Antibody substitutions against a DUF3562 domain-containing protein

Target, a DUF3562 domain-containing protein from Mycobacteriaceae: MLKIDEGEQIANVQDRLMKRFTDVPAEQVSATVAQAHKHFITSTVRDYVALLVERRAHAELQASLHRRG

Starting antibody Fv: VH: QVQLQQSGAELVKPGASVKISCKASGVTFTLYYINWVKQRPGKGLEWIGQIYPYNGKTNYNGKFKGKATLTADKSSSTAYMQLSSLSSEDSAVYFCARSYRAFPIKSMAYWGQGTSVTVSS VL: DIQMTQTTSSLSASLGDRVTISCRASQDISNNLNWYQQKPDGTVKLLIYYTKLLKSGVPSRFSGSGSGTDYSLTISNLEQEDIATYFCQQAYSYPYTFGGGTKLEIK

A model of the two together, with the target as the first chain:
């Protein structure tokens, strides 16, 4: 199986979350993904980074919607 | 597969302007910065600036403000760089390159083939 | 602006050698350091980003290390296709800046 680049995996996470959180500005979704990615940048095991980034960013975006409401 | 296809070589006169293009394929154009890089013969690389095609926001190297103007057309997935008031110092190969937006992934992961601009009297 | 220095502009090595290319930043860039390869035909590709993360498709004989102001690219088991010029680039702050390049030749 071809392994896509971690940077491309993170871009796909960003694309998915922008489509899911349409009422959040795209710049905010992008910034949230970036912060989640930074959290894992020093990990020595990279295989699950994109999954963990998506999980973390998704949770933060949901929390931000509740703060607005 | 990500590809950046640049327009062809330009031979231009001093004082003229030139506009070179960079067409992206294989990805959602609006998710990435498009960067422009200058390389004069036998010289290193100079970052000119970048554009975020989603909203048109630009960041320029101050050295190139007034020289380079970056634009993007989302419908055609094409970025453009216009160089104005051309002089011999502008003779170079110009690359477009796509970078990831998210920190810490700020690398120029994919590069176009380069566009040669020659300014001659 | 952050200046990036590659003090070795040209380097000769033999096939199979281990080669290290150095890069120094004028200030701490917090591992925001990328390495690019430019082949003799002029094509440029990313090798390593964020100091040590390998771009997909880059052979594992390439590795990066460093922190703070001092960074390096190591090529193990040098091969003919590694003839190229290698540039470091900081992505810590605008404007992004490159080192002057290190041209690698086979003797």
């Amino acid at each position: 199986m071809l392994k896509i680049d971690e940077g491309e995996q993170i871009a796909n996470v960003q694309d998915r979350l922008m489509k899911r959180f349409t009422d959040v500005p795209a710049e905010q979704v992008s910034a949230t993904v970036a912060q989640a990615h930074k959290h894992f940048i020093t990990s020595t095991v990279r295989d699950y980074v994109a999954l963990l980034v998506e999980r973390r960013a998704h949770a933060e975006l949901q929390a931000s919607l509740h703060r607005r409401g | 597969q990500v590809q950046l296809q640049q327009s062809g070589a330009e031979l231009v006169k001093p004082g003229a302007s030139v506009k070179i293009s960079c067409k992206a394929s294989g990805v959602t154009f609006t998710l990435y910065y498009i960067n422009w890089v200058k390389q004069r013969p036998g010289k290193g690389l100079e970052w000119i600036g970048q554009i975020y095609p989603y909203n048109g926001k630009t960041n320029y190297n101050g050295k190139f403000k007034g020289k380079a103007t970056l634009t993007a057309d989302k419908s055609s997935s094409t970025a453009y760089m216009q160089l104005s008031s051309l002089s011999s110092e502008d003779s170079a190969v110009y690359f477009c390159a796509r970078s990831y937006r998210a920190f810490p992934i700020k690398s120029m992961a994919y590069w176009g083939q380069g566009t040669s601009v020659t300014v001659s009297s | 602006d952050i200046q990036m220095t590659q003090t070795t502009s040209s380097l000769s090595a033999s096939l199979g050698d281990r080669v290290t290319i150095s890069c120094r930043a004028s200030q701490d860039i917090s591992n925001n350091l990328n390495w690019y390869q430019q082949k003799p035909d002029g094509t440029v590709k990313l090798l390593i980003y964020y100091t040590k993360l390998l771009k997909s498709g880059v052979p594992s004989r390439f590795s990066g290390s460093g922190s703070g102001t001092d960074y390096s690219l190591t090529i193990s088991n040098l091969e003919q296709e590694d003839i190229a010029t290698y540039f470091c680039q900081q992505a810590y702050s605008y404007p992004y800046t490159f080192g002057g390049g290190t041209k690698l030749e086979i003797k």

The site is mostly helical. At the start, heavy-chain loops cover target residues from D5 to M18, along with A26, E27, S30, H37 and I41, while light-chain CDR-L2 meets target D5 and I41. Numbering runs sequentially along each chain. All structures and outcomes here come from computation, and none is a measurement.

1. Is a colleague right to expect heavy-chain L31F+Y54L+R98K to bind more poorly than the starting design? No, predicted binding is comparable, so the starting design stays. In CDR-H1, F31 trades leucine's contacts with target D15 and M18 for A11 and Q14. In CDR-H2, L54 keeps target A26 and adds E27. In CDR-H3, the shorter K98 loses arginine's salt bridge to target E8. Gains and losses may offset each other.

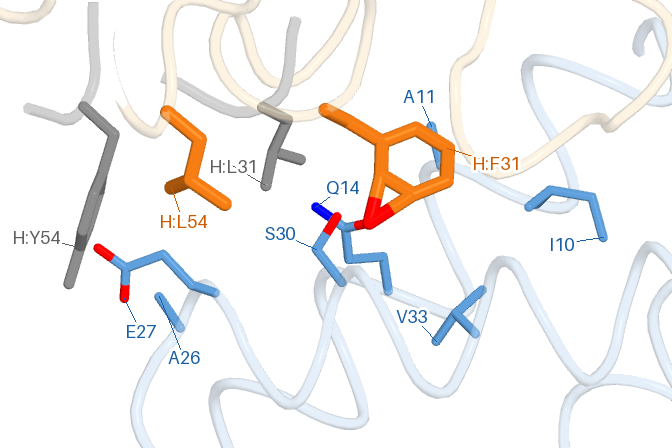
Heavy-chain L31F and Y54L near target A11, Q14, A26 and E27, with old side chains gray, new ones orange and target residues blue. Only one of the repeated predictions is pictured each time, with dashes for its possible hydrogen bonds; the text follows the consensus of the predictions, so the two can differ.

2. Would heavy-chain N55S outcompete the starting design for the target? Plausibly not; the prediction has them evenly matched, and the substitution is set aside. N55 in CDR-H2 hydrogen-bonds to target E27, whereas the shorter serine makes no lasting contact. That bond seems to add little.

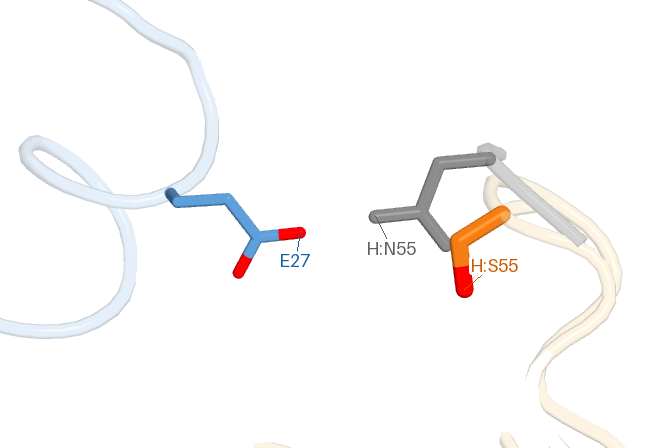
Heavy-chain N55S beside target E27.

3. Which is predicted to bind more tightly, heavy-chain Y110N or the starting design? Neither; they look equivalent, and Y110 stays. This CDR-H3 tyrosine only grazes target E8, and asparagine has no persistent partner, so there is probably little to lose.

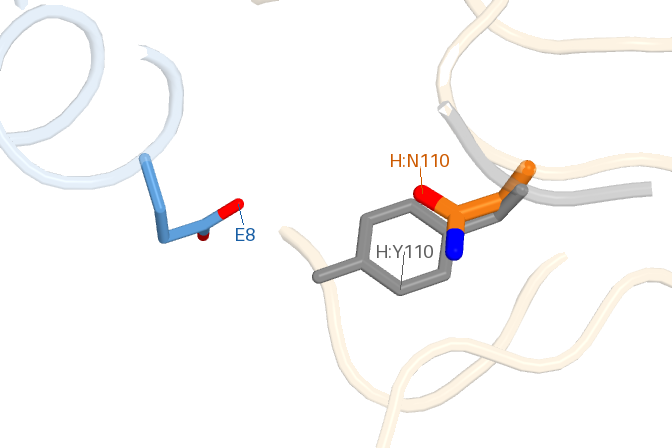
Heavy-chain Y110N near target E8.

4. A colleague suspects that heavy-chain Y32H weakens binding; does the prediction agree? No, computed binding is about the same, and the starting design remains. Y32 in CDR-H1 hydrogen-bonds to target E8 and rests on A11, while histidine only brushes Q14. Heavy-chain R98 also loses its salt bridge to E8, but light-chain K55 forms one, which may compensate.

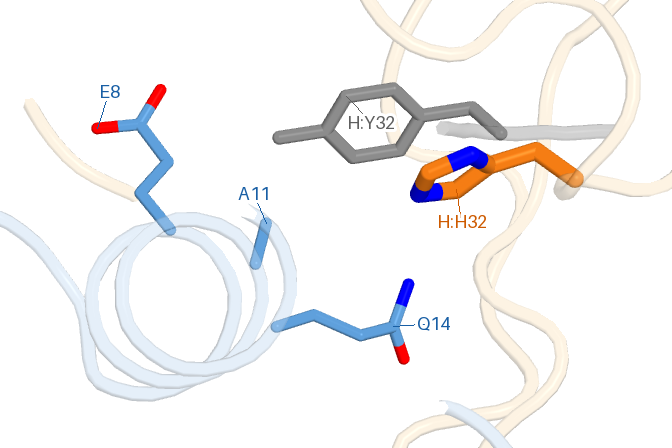
Heavy-chain Y32H with target E8, A11 and Q14.

5. Would heavy-chain R101V win the target from the starting design? Yes, it is predicted to, and it becomes the best design so far. R101 in CDR-H3 forms a salt bridge with target E27 and a hydrogen bond with S30; valine just skims Q14 and S30. Nearby, heavy-chain T30 gains a backbone hydrogen bond to target Q14 and contact with M18, and heavy-chain A102 settles against target S30. Some contacts go, including the heavy-chain R98 bridge to target E8. The compact valine may let the loops seat better.

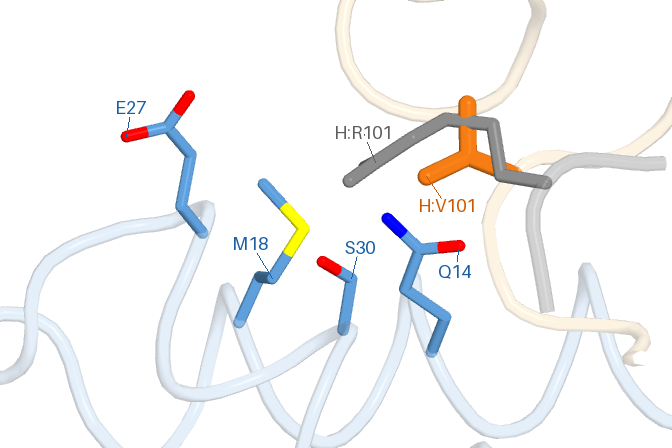
Heavy-chain R101V among target Q14, M18, E27 and S30.

6. Compare heavy-chain N55Y+Y100R with the best design so far: which should bind more tightly? The best design so far, by a large predicted margin, so it stays. The candidate gives up the N55 hydrogen bond to target E27 and the CDR-H3 ring of Y100, which lies across target G7, E8 and A11. It cannot be placed reliably on the target, so its new contacts are unknown, and either substitution could be responsible.

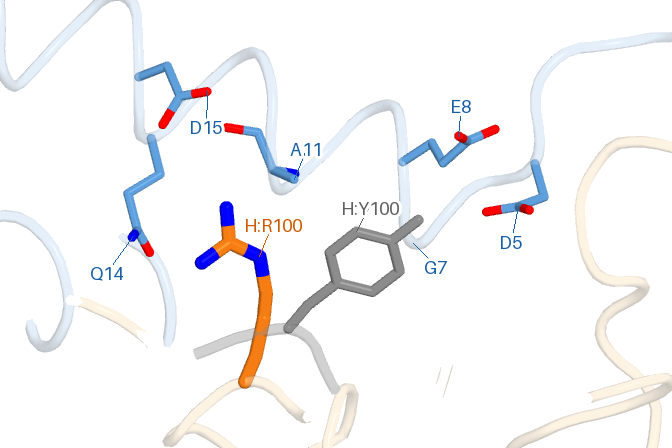
Heavy-chain Y100R near target D5, G7, E8 and A11.

7. Is it true, as a colleague thinks, that heavy-chain A102Y binds more poorly than the best design so far? Yes, according to the prediction, and A102 is kept. This CDR-H3 alanine nestles among target Q14, S30 and V33. Tyrosine instead reaches I10 and A34 and hydrogen-bonds to the A11 backbone. Meanwhile heavy-chain F103 loses target G7 and I10, and heavy-chain T30 loses its bond to target Q14. The large ring probably displaces its neighbours.

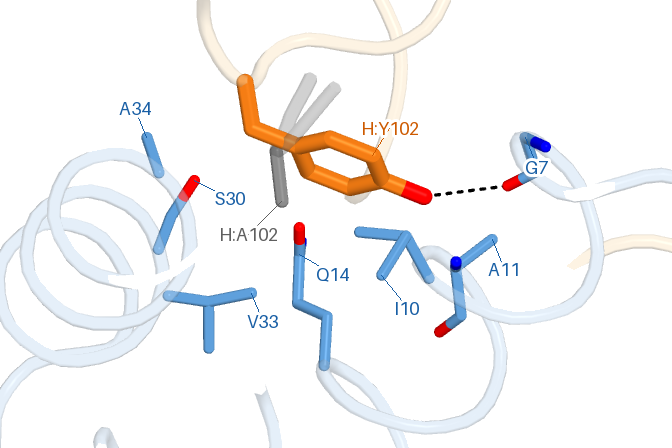
Heavy-chain A102Y among target I10, A11, Q14, S30, V33 and A34.

8. Would heavy-chain F103I outcompete the best design so far? Yes, the modelling says it plausibly would, and it is carried forward. Both hydrophobic side chains at this CDR-H3 position sit against target G7, I10 and H37, so their own contacts do not explain the gain. It may arise at target E8, which now has a salt bridge from heavy-chain R98 and a hydrogen bond from heavy-chain Y100.

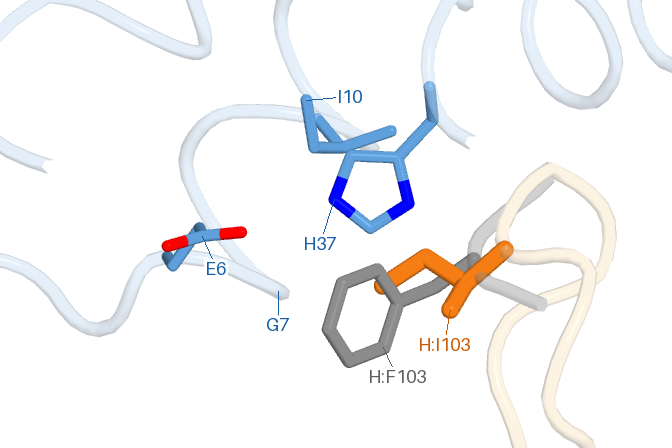
Heavy-chain F103I with target G7, I10 and H37.

9. Between heavy-chain L31F+I103S and the best design so far, which has the stronger predicted binding? The best design so far, by a wide margin, and both substitutions are dropped. F31 exchanges leucine's packing on target A11, Q14 and D15 for M18 and a backbone hydrogen bond to Q14, contacts that heavy-chain T30 loses. S103 hydrogen-bonds to target H37 but leaves G7 and I10. Lost hydrophobic cover is a plausible cause, although neither substitution is tested alone.

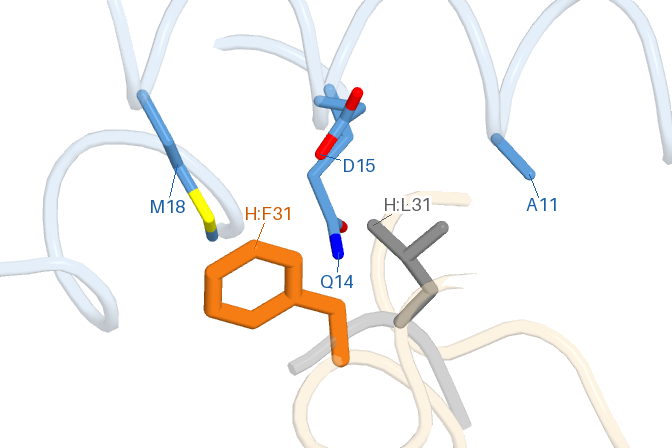
Heavy-chain L31F near target A11, Q14, D15 and M18.

10. A colleague expects heavy-chain Y32K+Y52D to bind more weakly than the best design so far; is that so? Yes, it is predicted to be far weaker and is discarded. Y32 hydrogen-bonds to target E8, and Y52 in CDR-H2 lightly touches target Q14 and E27. With both rings replaced by charges, no trustworthy binding arrangement emerges. Aspartate might repel E27, but the two effects cannot be separated.

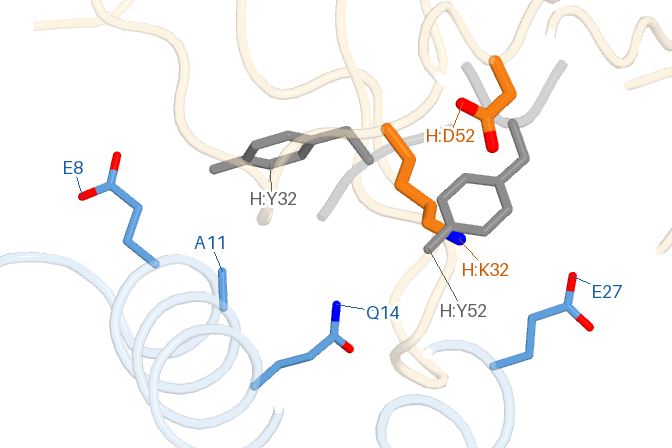
Heavy-chain Y32K and Y52D with target E8, A11, Q14 and E27.

11. Would heavy-chain N55S, now alongside V101 and I103, outcompete the best design so far? Plausibly not; they are computed to be level, and N55 stays. Serine reduces the hydrogen bond with target E27 to a glancing contact, again suggesting that the bond is dispensable.

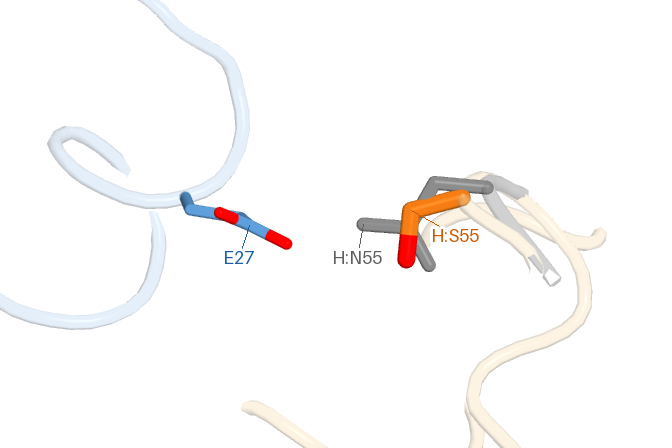
Heavy-chain N55S next to target E27.

12. Set heavy-chain N55S+I103Y against the best design so far: which is expected to hold the target more tightly? The candidate, and both substitutions are carried forward. S55 again only grazes target E27. Y103 keeps target G7, I10 and H37, and also lies against E6 and hydrogen-bonds to it. Heavy-chain I105 gains target H37 and I41, although heavy-chain R98 and Y100 lose their polar links to target E8. Since N55S alone is neutral, the gain probably comes from tyrosine, which combines a broad packing surface with a hydroxyl.

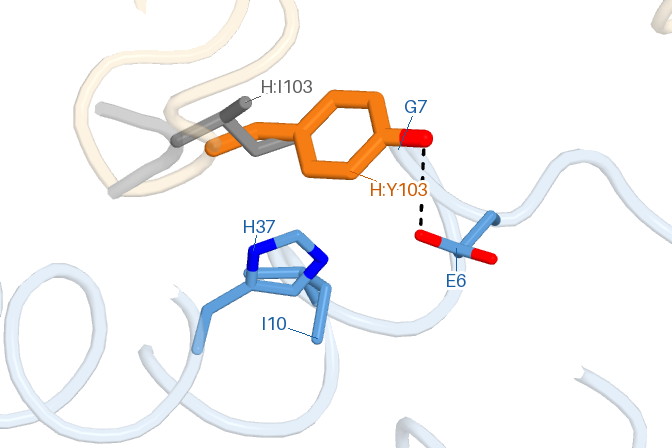
Heavy-chain I103Y with target E6, G7, I10 and H37.

13. Does heavy-chain V101L bind more poorly than the best design so far, as a colleague believes? Yes, much more poorly in the prediction, so V101 remains. Valine has only faint contact with target Q14 and S30, and the leucine candidate has no dependable placement, so contacts cannot explain the drop. Perhaps leucine crowds the spot while lacking the flexibility and polar tip that let the original arginine fit.

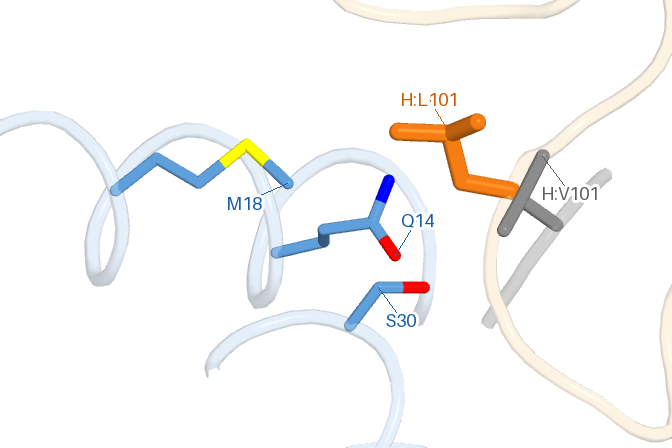
Heavy-chain V101L near target Q14, M18 and S30.

14. Could heavy-chain Y100A+P104M beat the best design so far for the target? No, it is predicted to lose heavily and is not kept. Alanine removes the ring covering target G7, E8 and A11. Methionine replaces a proline that fits against target A34, H37 and K38 and may stiffen CDR-H3. The modelled complex is too uncertain to show new contacts, and either change could account for the loss.

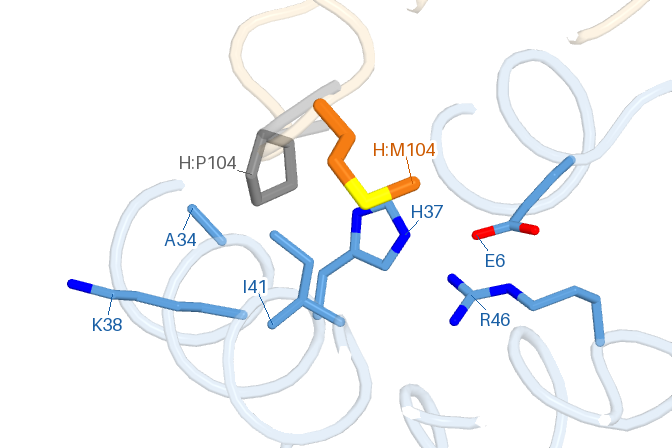
Heavy-chain P104M near target A34, H37, K38 and I41.

15. Which should bind more tightly, the best design so far or the candidate with heavy-chain Y32Q+Y110A and light-chain Y49K? The candidate, by prediction, and all three substitutions are carried forward. Heavy-chain position 32 has no stable target contact before or after, and A110 gives up only a brush with target E8. Light-chain Y49, a framework residue, skims target D5 and E6; lysine forms a salt bridge with D5, replacing that of light-chain K55. Light-chain L53 and S56 gain contact with target R46 and D5, respectively. Lysine suits this acidic patch, but the credit belongs to the combination.

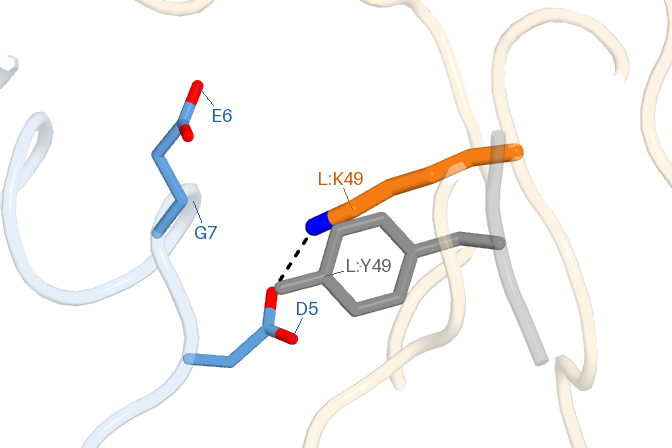
Light-chain Y49K beside target D5, E6 and G7.

16. Is a colleague right that heavy-chain Y100S binds more poorly than the best design so far? Yes, predicted binding is far weaker, and Y100 stays. Tyrosine spans target G7, E8 and A11, whereas the serine candidate finds no convincing fit. The small glycine and alanine probably leave a flat stretch of helix that suits a ring. This also fits the losses in the candidates carrying arginine or alanine here.

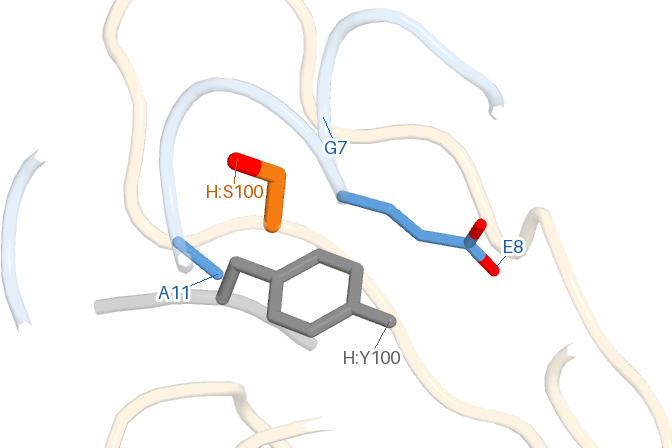
Heavy-chain Y100S with target G7, E8 and A11.

The overall best is candidate 15, with a confidently modelled interface and predicted binding far stronger than at the start. It carries heavy-chain Y32Q+N55S+R101V+F103Y+Y110A and light-chain Y49K.

Final design: VH: QVQLQQSGAELVKPGASVKISCKASGVTFTLQYINWVKQRPGKGLEWIGQIYPYSGKTNYNGKFKGKATLTADKSSSTAYMQLSSLSSEDSAVYFCARSYVAYPIKSMAAWGQGTSVTVSS VL: DIQMTQTTSSLSASLGDRVTISCRASQDISNNLNWYQQKPDGTVKLLIKYTKLLKSGVPSRFSGSGSGTDYSLTISNLEQEDIATYFCQQAYSYPYTFGGGTKLEIK

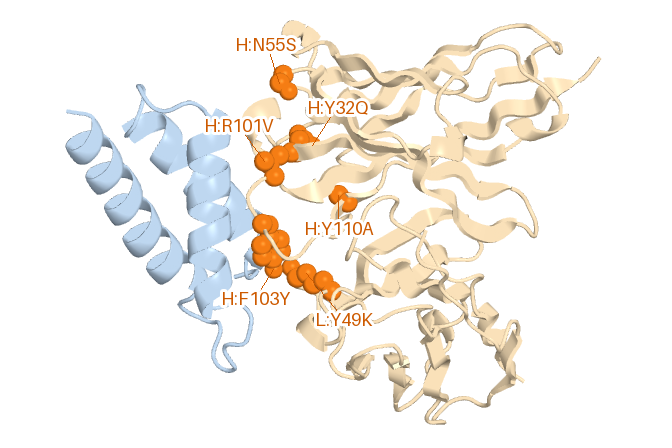
The whole final complex, with the target pale blue, the antibody pale orange and side chains that differ from the start as orange spheres.

The predictions favor a closely fitted heavy-chain CDR-H3. They prefer tyrosine at 100 over target G7, E8 and A11, compact valine at 101, and small alanine at 102 against target Q14, S30 and V33. Position 103 appears to need hydrophobic bulk over target G7, I10 and H37, with tyrosine best, probably because it also bonds to E6. Heavy-chain P104 and I105 extend the contact across target A34, H37, K38 and I41.

Around this core, the favored design has heavy-chain T30 and L31 at target Q14, D15 and M18, and heavy-chain Y52 and Y54 at target E27 and A26. Light-chain K49 supplies a positive charge to target D5, supported by S56, while light-chain Y50 and L53 meet target I41 and R46. Heavy-chain positions 32, 55 and 110 accept some substitutions, and salt bridges to target E8 and E27 appear unnecessary.

In the heavy chain, the predictions argue against losing the ring at 100, leucine at 101 and tyrosine at 102. They also disfavor N55Y+Y100R, L31F+I103S, Y32K+Y52D and Y100A+P104M, although each of these is judged only as a pair.